The surface this nanobody covers is made mostly of loops, with a short piece of strand and some helix alongside. It offers exposed backbone for hydrogen bonds, proline rings for nonpolar contact, and a few charged side chains. It belongs to a bacterial protein containing a pyridine nucleotide-disulphide oxidoreductase dimerisation domain.

Target: MAYTGLNEVEARRAGFHPVSGFVTVQSRATAYPGASPIHIRLVADRPTGRLLGAQMVGKEGAVGRTNVVAACLHRPTPLEELALMDLCYAPPFSPSWDPLHIAAQECLKKF

Starting nanobody: EVQLVESGGGVVQPGGSLRLSCVASRIPVSDHNMAWYRQTPGNQRDWLATIFSSGRLSYADSVKGRFTVSRDNAKNTVYLQMNSLRPEDTALYYCRDFSYDYWGQGTLVTVSS

The predicted pose of the binder on its target:
Amino acid sequence: MAYTGLNEVEARRAGFHPVSGFVTVQSRATAYPGASPIHIRLVADRPTGRLLGAQMVGKEGAVGRTNVVAACLHRPTPLEELALMDLCYAPPFSPSWDPLHIAAQECLKKF
Amino acid sequence: EVQLVESGGGVVQPGGSLRLSCVASRIPVSDHNMAWYRQTPGNQRDWLATIFSSGRLSYADSVKGRFTVSRDNAKNTVYLQMNSLRPEDTALYYCRDFSYDYWGQGTLVTVSS
Repeated sequence: MAYTGLNEVEARRAGFHPVSGFVTVQSRATAYPGASPIHIRLVADRPTGRLLGAQMVGKEGAVGRTNVVAACLHRPTPLEELALMDLCYAPPFSPSWDPLHIAAQECLKKF
Repeated sequence: EVQLVESGGGVVQPGGSLRLSCVASRIPVSDHNMAWYRQTPGNQRDWLATIFSSGRLSYADSVKGRFTVSRDNAKNTVYLQMNSLRPEDTALYYCRDFSYDYWGQGTLVTVSS
């Protein structure tokens, strides 16, 4: 398991109004060998739309994607920016829609 | 310098409606995330609603379904339409710009019989 920033409980205690998006998706396109499930939770602040944290579990790609979120947390980063962020695309290692993009879109639906 | 001026507050009976306005200067409200807060004496300001620059809306659970945030870009104004008002909605209401962390001076809403 990899994590960065705040979970919902920690965010609420820090005075934020958290919302979470949770997805289970494949780490790469299913047509490629080595695809496995990755579970992603993103936490954002409802008033500001800012990303607050992430928790991820998976056999591959969880730590790398958690580091993308950790880099975003060095400054206030809107969840909408993560949903559209131009991330590295290499088909053997990522689907055309990154799991982080899907997770951000699911979290945005909860606002 | 940026200024946010709230107006539209007043005295209203329970069940009534009011529309608050927040006129912004020197920032285009269409490019900023704008929010409404309220404050009762002795308490922290409570977040009520945000209209994001994208047009996405977000509401606190306490006001969802009763309050609507909107904007008029031509008038550079953000609105808070408040329906089905209750005595606990009595507060000083503030407009906020998150991009530069500016606040208005507030407009008072009193809900009483």

Every structure here, and every gain, loss or tie, is a computational estimate and not a measurement. Residues are numbered sequentially along each chain, not by an antibody scheme. Each variant edits the parent, the best nanobody so far, and is compared with it.

At the start, the binder's CDR2 loop makes most of the polar contacts. Its framework Trp47 and CDR3 Phe98 both rest against the target's Pro47.

Q: In CDR2, the binder's Ser54 hydrogen-bonds to the target's Glu80. What does changing serine 54 to glycine do?

A: Predicted binding is essentially unchanged, and the parent stays. Gly54 makes no steady contact with the target, so the lost hydrogen bond seems to be worth little.

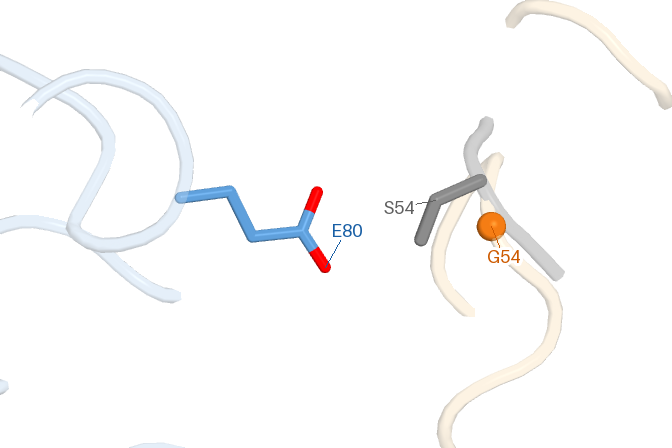
Serine 54 to glycine near the target's Glu80, with the old side chain gray, the new one orange and target residues blue. The close-ups each come from a single predicted structure, whose polar contacts are dashed; the discussion ignores those that don't recur across predictions.

Q: The binder's Thr50 and Ser58 hydrogen-bond to the backbone of the target's Pro47 and Arg46, respectively, and Tyr59 bonds to Arg46 through its own backbone. What about threonine 50 to leucine, serine 58 to aspartate and tyrosine 59 to histidine, all in CDR2?

A: The trio is predicted to impair binding severely, and no reliable pose emerges. Leucine cannot replace threonine's hydroxyl, and aspartate may be repelled by backbone carbonyls, but the blame cannot be divided.

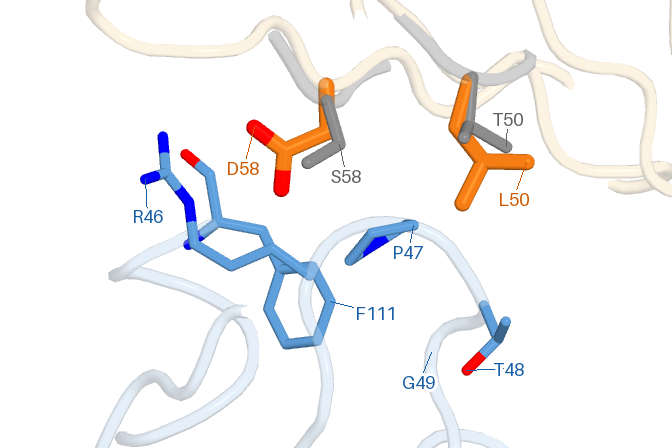
Serine 58 to aspartate and threonine 50 to leucine, laid onto the parent's pose by the target's Arg46, Pro47 and Thr48.

Q: The binder's Phe52, in CDR2, lies against the target's Thr48, Gly49 and Phe111, while Ser58 bonds to the Arg46 backbone. How does phenylalanine 52 to tryptophan fare with serine 58 to alanine?

A: It comes out far behind in the prediction, with no dependable placement on the target. The larger ring may not fit, the missing hydroxyl may matter, or both.

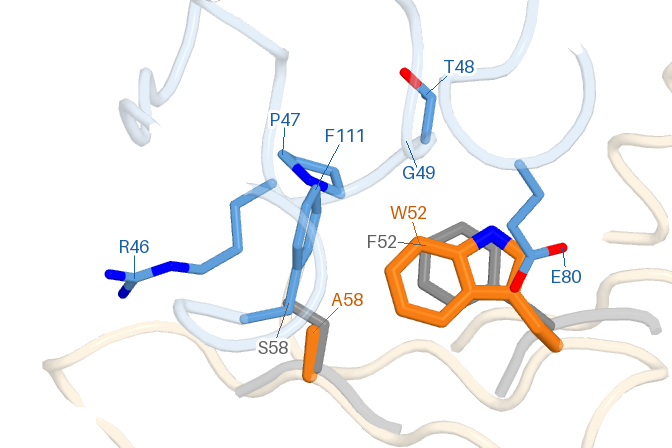
Phenylalanine 52 to tryptophan and serine 58 to alanine, near the target's Arg46, Thr48, Gly49 and Phe111.

Q: Back at the binder's Ser54, partner of the target's Glu80, what comes of serine 54 to leucine?

A: The edit is computed to be unfavorable, and the pose becomes uncertain. Since glycine is tolerated, the likely trouble is a bulky, greasy side chain beside a carboxylate, more than the lost bond.

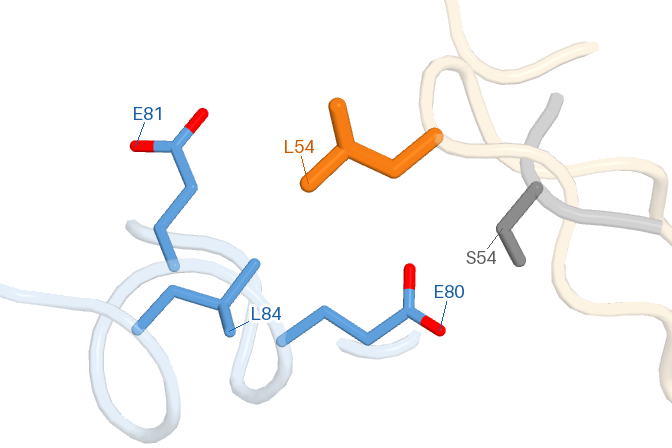
Serine 54 to leucine, near the target's Glu80, Glu81 and Leu84.

Q: The binder's Ser30, in CDR1, has no steady target contact, and Phe52 meets the target's Thr48, Gly49 and Phe111. What follows from serine 30 to arginine with phenylalanine 52 to tyrosine?

A: The pair is predicted to improve binding and becomes the parent. Tyr52 hydrogen-bonds to the target's Arg46 backbone while staying against Gly49 and Phe111. Arg30 makes no steady contact, so the new hydroxyl is the likelier cause, though the edits come together.

The pose also shifts. The binder's Asn33 now bonds to the target's Thr48 backbone, Ser58 bonds to Arg46, and Phe98 reaches Pro78. In exchange, the binder's Ser54 and Arg56 let go of Glu80, and Arg56 loses its firm contact with Leu108.

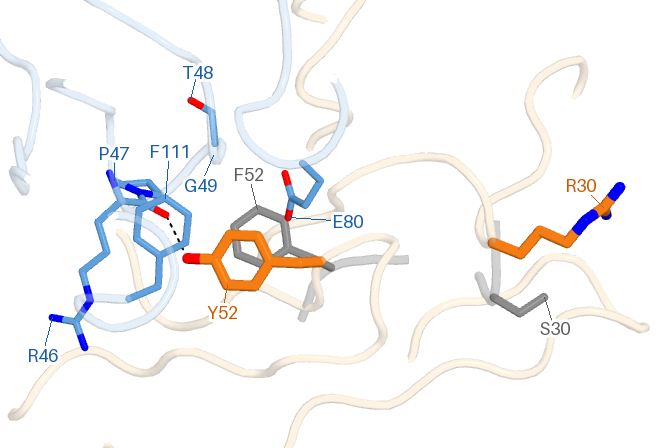
Phenylalanine 52 to tyrosine and serine 30 to arginine, with the target's Arg46, Gly49, Glu80 and Phe111.

Q: In CDR3, the binder's Ser99 only grazes the target's Pro76. What is the effect of serine 99 to proline?

A: The modelled interface improves, and this variant takes over as parent. Pro99 settles against the target's Pro78, while the binder's Phe98 picks up Thr77 and Asn33 bonds to Glu80. Proline probably supplies a matching nonpolar surface and may also stiffen the short loop.

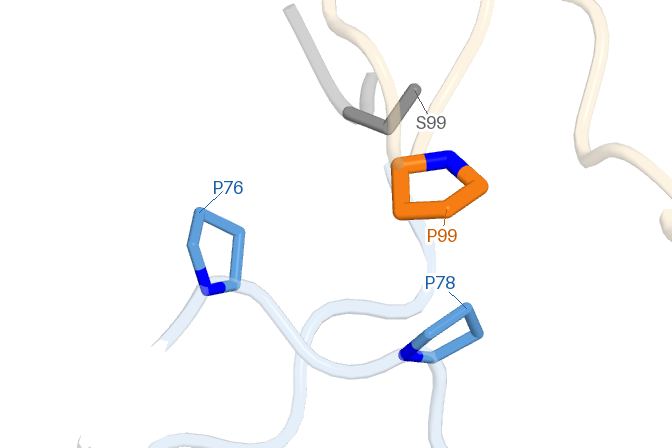
Serine 99 to proline, beside the target's Pro76 and Pro78.

Q: The binder's Ser58 hydrogen-bonds to the target's Arg46. How does serine 58 to arginine compare?

A: It is predicted to diminish binding sharply. Arg58 gives up Arg46 to lie against the target's Phe111 and bond to its backbone, and the binder's Tyr52 leaves Gly49. A long, positive side chain is plausibly a poor neighbor for another arginine.

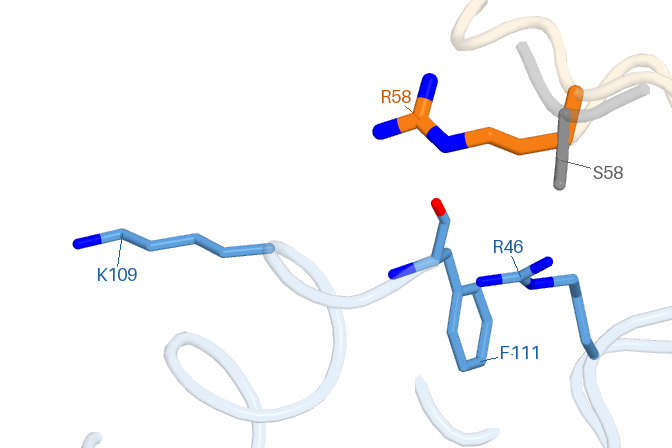
Serine 58 to arginine, with the target's Arg46, Lys109 and Phe111.

Q: The binder's Arg56, in CDR2, now just brushes the target's Leu108 and Lys109. What happens with arginine 56 to phenylalanine?

A: The prediction is about level, so the parent is retained. Phe56 finds no steady partner, the binder's Ser53 gains a bond to the target's Glu80, and Tyr52 slips off Gly49. In this pose, position 56 appears peripheral.

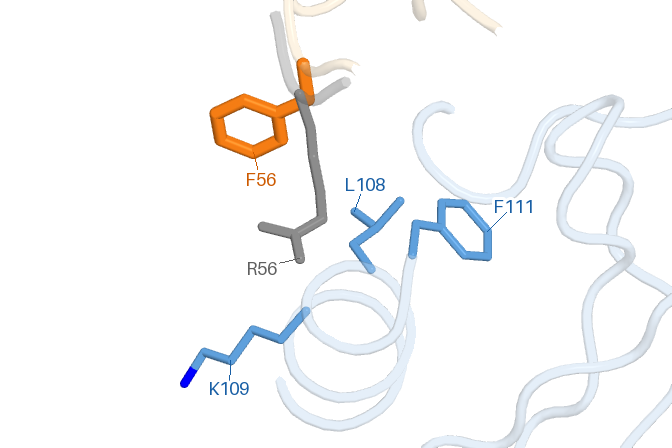
Arginine 56 to phenylalanine, near the target's Leu108, Lys109 and Phe111.

Q: With the binder's Ser58 bonded to the target's Arg46, what does serine 58 to tyrosine bring?

A: The modelled interface deteriorates badly. Tyr58 still bonds to Arg46 and also leans on it, but the binder's Trp47 loses Arg46 and Tyr52 loses Gly49. A hydroxyl alone seems insufficient, and the ring may crowd its neighbors.

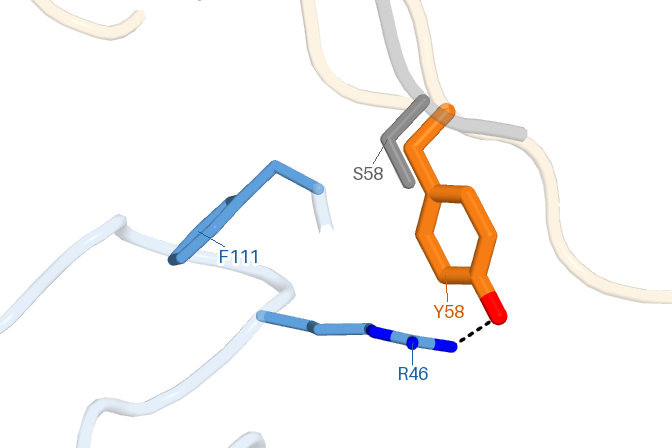
Serine 58 to tyrosine, with the target's Arg46 and Phe111.

Q: The binder's Ala35, in CDR1, lightly touches the target's Pro47. In CDR2, Ser53 skims the target's Glu80 and Leu57 has no steady contact. What about alanine 35 to serine, serine 53 to methionine and leucine 57 to isoleucine?

A: Together they are predicted to boost binding, and all three are carried forward. Ser35 hydrogen-bonds to the Pro47 backbone, Met53 stretches across the target's Pro78 and Glu80, and Ile57 stays out of contact. The added bond and the wider coverage are both plausible contributors, but neither is isolated.

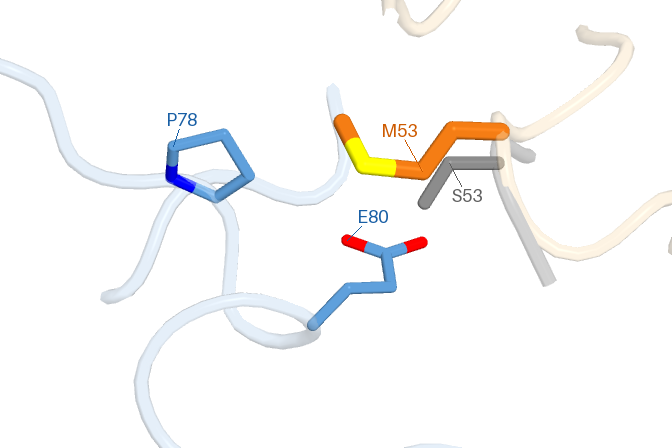
Serine 53 to methionine, beside the target's Pro78 and Glu80.

Q: The binder's Asn33, in CDR1, bonds to the target's Thr48 backbone, Met53 covers Pro78 and Glu80, and Pro99 also meets Pro78. How do asparagine 33 to aspartate, methionine 53 to serine and proline 99 to glutamate fare?

A: The set is computed to be strongly unfavorable and yields no trustworthy pose. It strips nonpolar cover from Pro78 and adds negative charge in the region of Glu80. Aspartate also lacks asparagine's hydrogen-bond donor. Any of these could contribute.

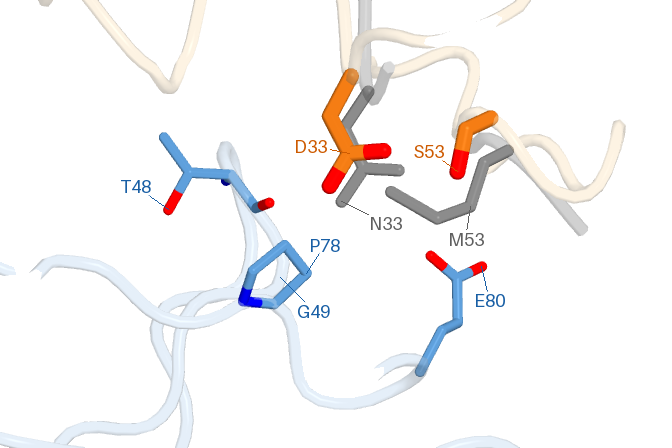
Asparagine 33 to aspartate and methionine 53 to serine, with the target's Thr48, Gly49, Pro78 and Glu80.

Q: The binder's Ser35 and Tyr52 bond to the backbone of the target's Pro47 and Arg46, respectively, and Tyr52 also contacts Phe111. What results from serine 35 to aspartate with tyrosine 52 to glycine?

A: This variant falls far behind in the prediction and cannot be placed with confidence. Glycine removes both ring and hydroxyl, while aspartate probably puts a charge against a backbone carbonyl. Either could be costly.

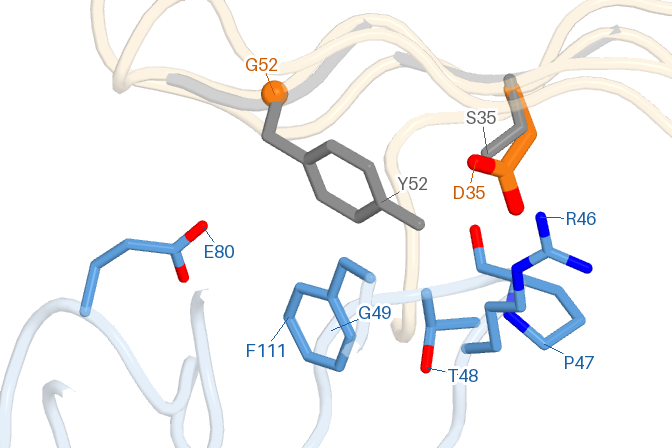
Tyrosine 52 to glycine and serine 35 to aspartate, laid onto the parent's pose near the target's Arg46, Pro47 and Phe111.

Q: The binder's Tyr52 touches the target's Phe111 and bonds to the Arg46 backbone. What does tyrosine 52 to phenylalanine do by itself?

A: It is predicted to impair binding. Phe52 keeps Phe111 and touches the target's Glu80, but cannot make the backbone bond. Only the hydroxyl differs, which supports the idea that it drove the earlier gain.

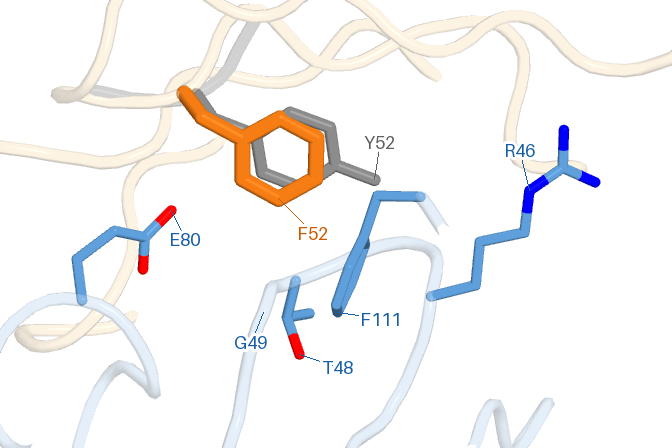
Tyrosine 52 to phenylalanine, with the target's Arg46, Glu80 and Phe111.

Q: The binder's Arg56 grazes the target's Leu108, Lys109 and Phe111, and Pro99 sits on Pro78. What about arginine 56 to tyrosine with proline 99 to serine?

A: The pair is computed to be highly unfavorable. Tyr56 rests against Phe111, but Ser99 holds no steady contact. Losing proline is the likelier cause, since it helped on its own and another aromatic at position 56 was neutral.

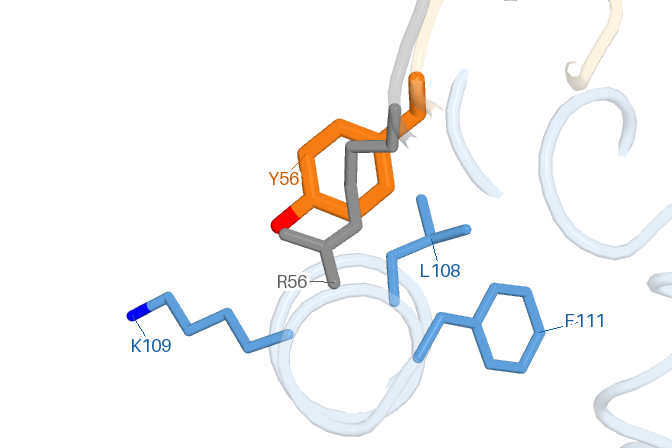
Arginine 56 to tyrosine, near the target's Leu108, Lys109 and Phe111.

Q: The binder's Ser35 bonds to the target's Pro47 backbone, Arg56 skims Leu108, Lys109 and Phe111, and Tyr59 bonds to Arg46 through its own backbone. How do serine 35 to valine, arginine 56 to methionine and tyrosine 59 to glutamine compare?

A: Predicted binding hardly moves, and the parent stands. Val35 nestles against Pro47, Met56 meets Phe111, and the binder's Pro99 gains the target's Pro76. Gln59 keeps its bond, which needs no particular side chain. Nonpolar contact may make up for the bond lost at position 35, though opposing effects could be cancelling.

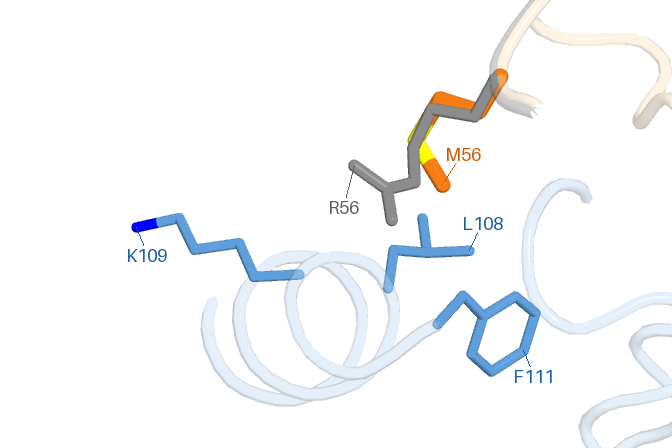
Arginine 56 to methionine, near the target's Leu108, Lys109 and Phe111.

Q: The binder's Tyr52 engages the target's Arg46 backbone and Phe111, and Met53 spans Pro78 and Glu80. What comes of tyrosine 52 to phenylalanine with methionine 53 to serine?

A: The modelled interface deteriorates. Phe52 touches the target's Gly49, Glu80 and Phe111 without the backbone bond, Ser53 scarcely reaches Glu80, and the binder's Lys64 comes near the like-charged Arg46. Phenylalanine alone already sets the design back, so methionine's own worth remains unclear.

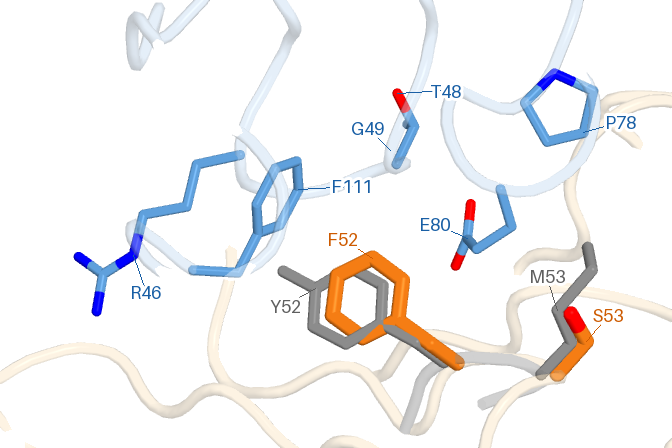
Tyrosine 52 to phenylalanine and methionine 53 to serine, with the target's Arg46, Pro78, Glu80 and Phe111.

Q: The binder's Ser58 still bonds to the target's Arg46. What is the effect of serine 58 to methionine?

A: It is predicted to diminish binding greatly. The nanobody adopts a different pose, with Met58 against the target's Trp97 and His101. As with arginine and tyrosine, the original site seems unable to accommodate a large side chain.

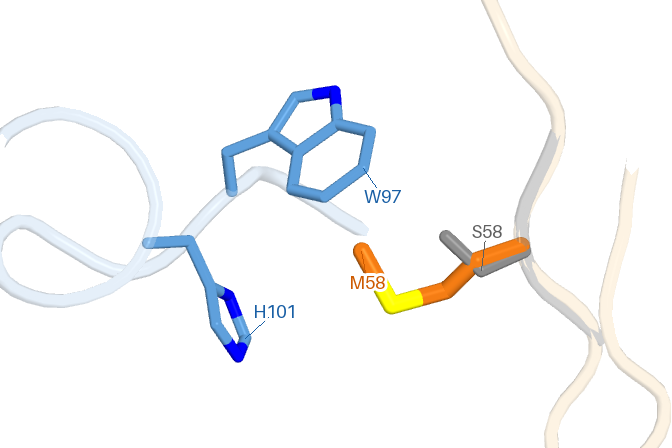
Serine 58 to methionine by the target's Trp97 and His101, with the parent laid onto the variant's pose.

The best design overall carries serine 30 to arginine, alanine 35 to serine, phenylalanine 52 to tyrosine, serine 53 to methionine, leucine 57 to isoleucine and serine 99 to proline. It comes out far ahead of the start in the prediction, with a confidently modelled interface.

Final nanobody: EVQLVESGGGVVQPGGSLRLSCVASRIPVRDHNMSWYRQTPGNQRDWLATIYMSGRISYADSVKGRFTVSRDNAKNTVYLQMNSLRPEDTALYYCRDFPYDYWGQGTLVTVSS

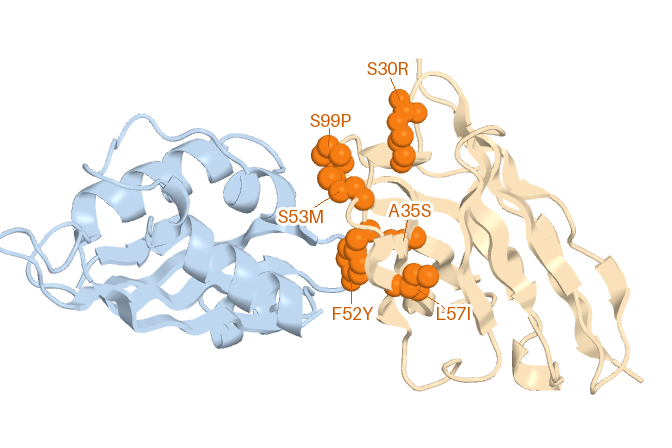
The whole final complex, with the target pale blue, the binder pale orange and side chains that differ from the start as orange spheres.

Against this target, the predictions favor a binder that hydrogen-bonds along the loop from Arg46 to Thr48. The binder's Asn33, Ser35, Thr50 and Tyr52 address that loop's backbone, Ser58 and the backbone of residue 59 hold Arg46, and Trp47 lies alongside. The clearest preferences are tyrosine at binder position 52, for its hydroxyl as well as its ring, and a small serine at 58. Valine may also serve at 35.

The predictions also favor nonpolar cover for the target's Pro76 to Pro78, supplied by the binder's Phe98, Pro99 and Met53, with the firmest evidence for proline. Binder position 56 looks permissive, and 30 and 57 make no steady contact. The things to avoid are large side chains at 58, leucine at 54, and loss of Tyr52 or Pro99. New acidic residues at 33, 35, 58 or 99 also look risky, although each is seen only alongside other edits.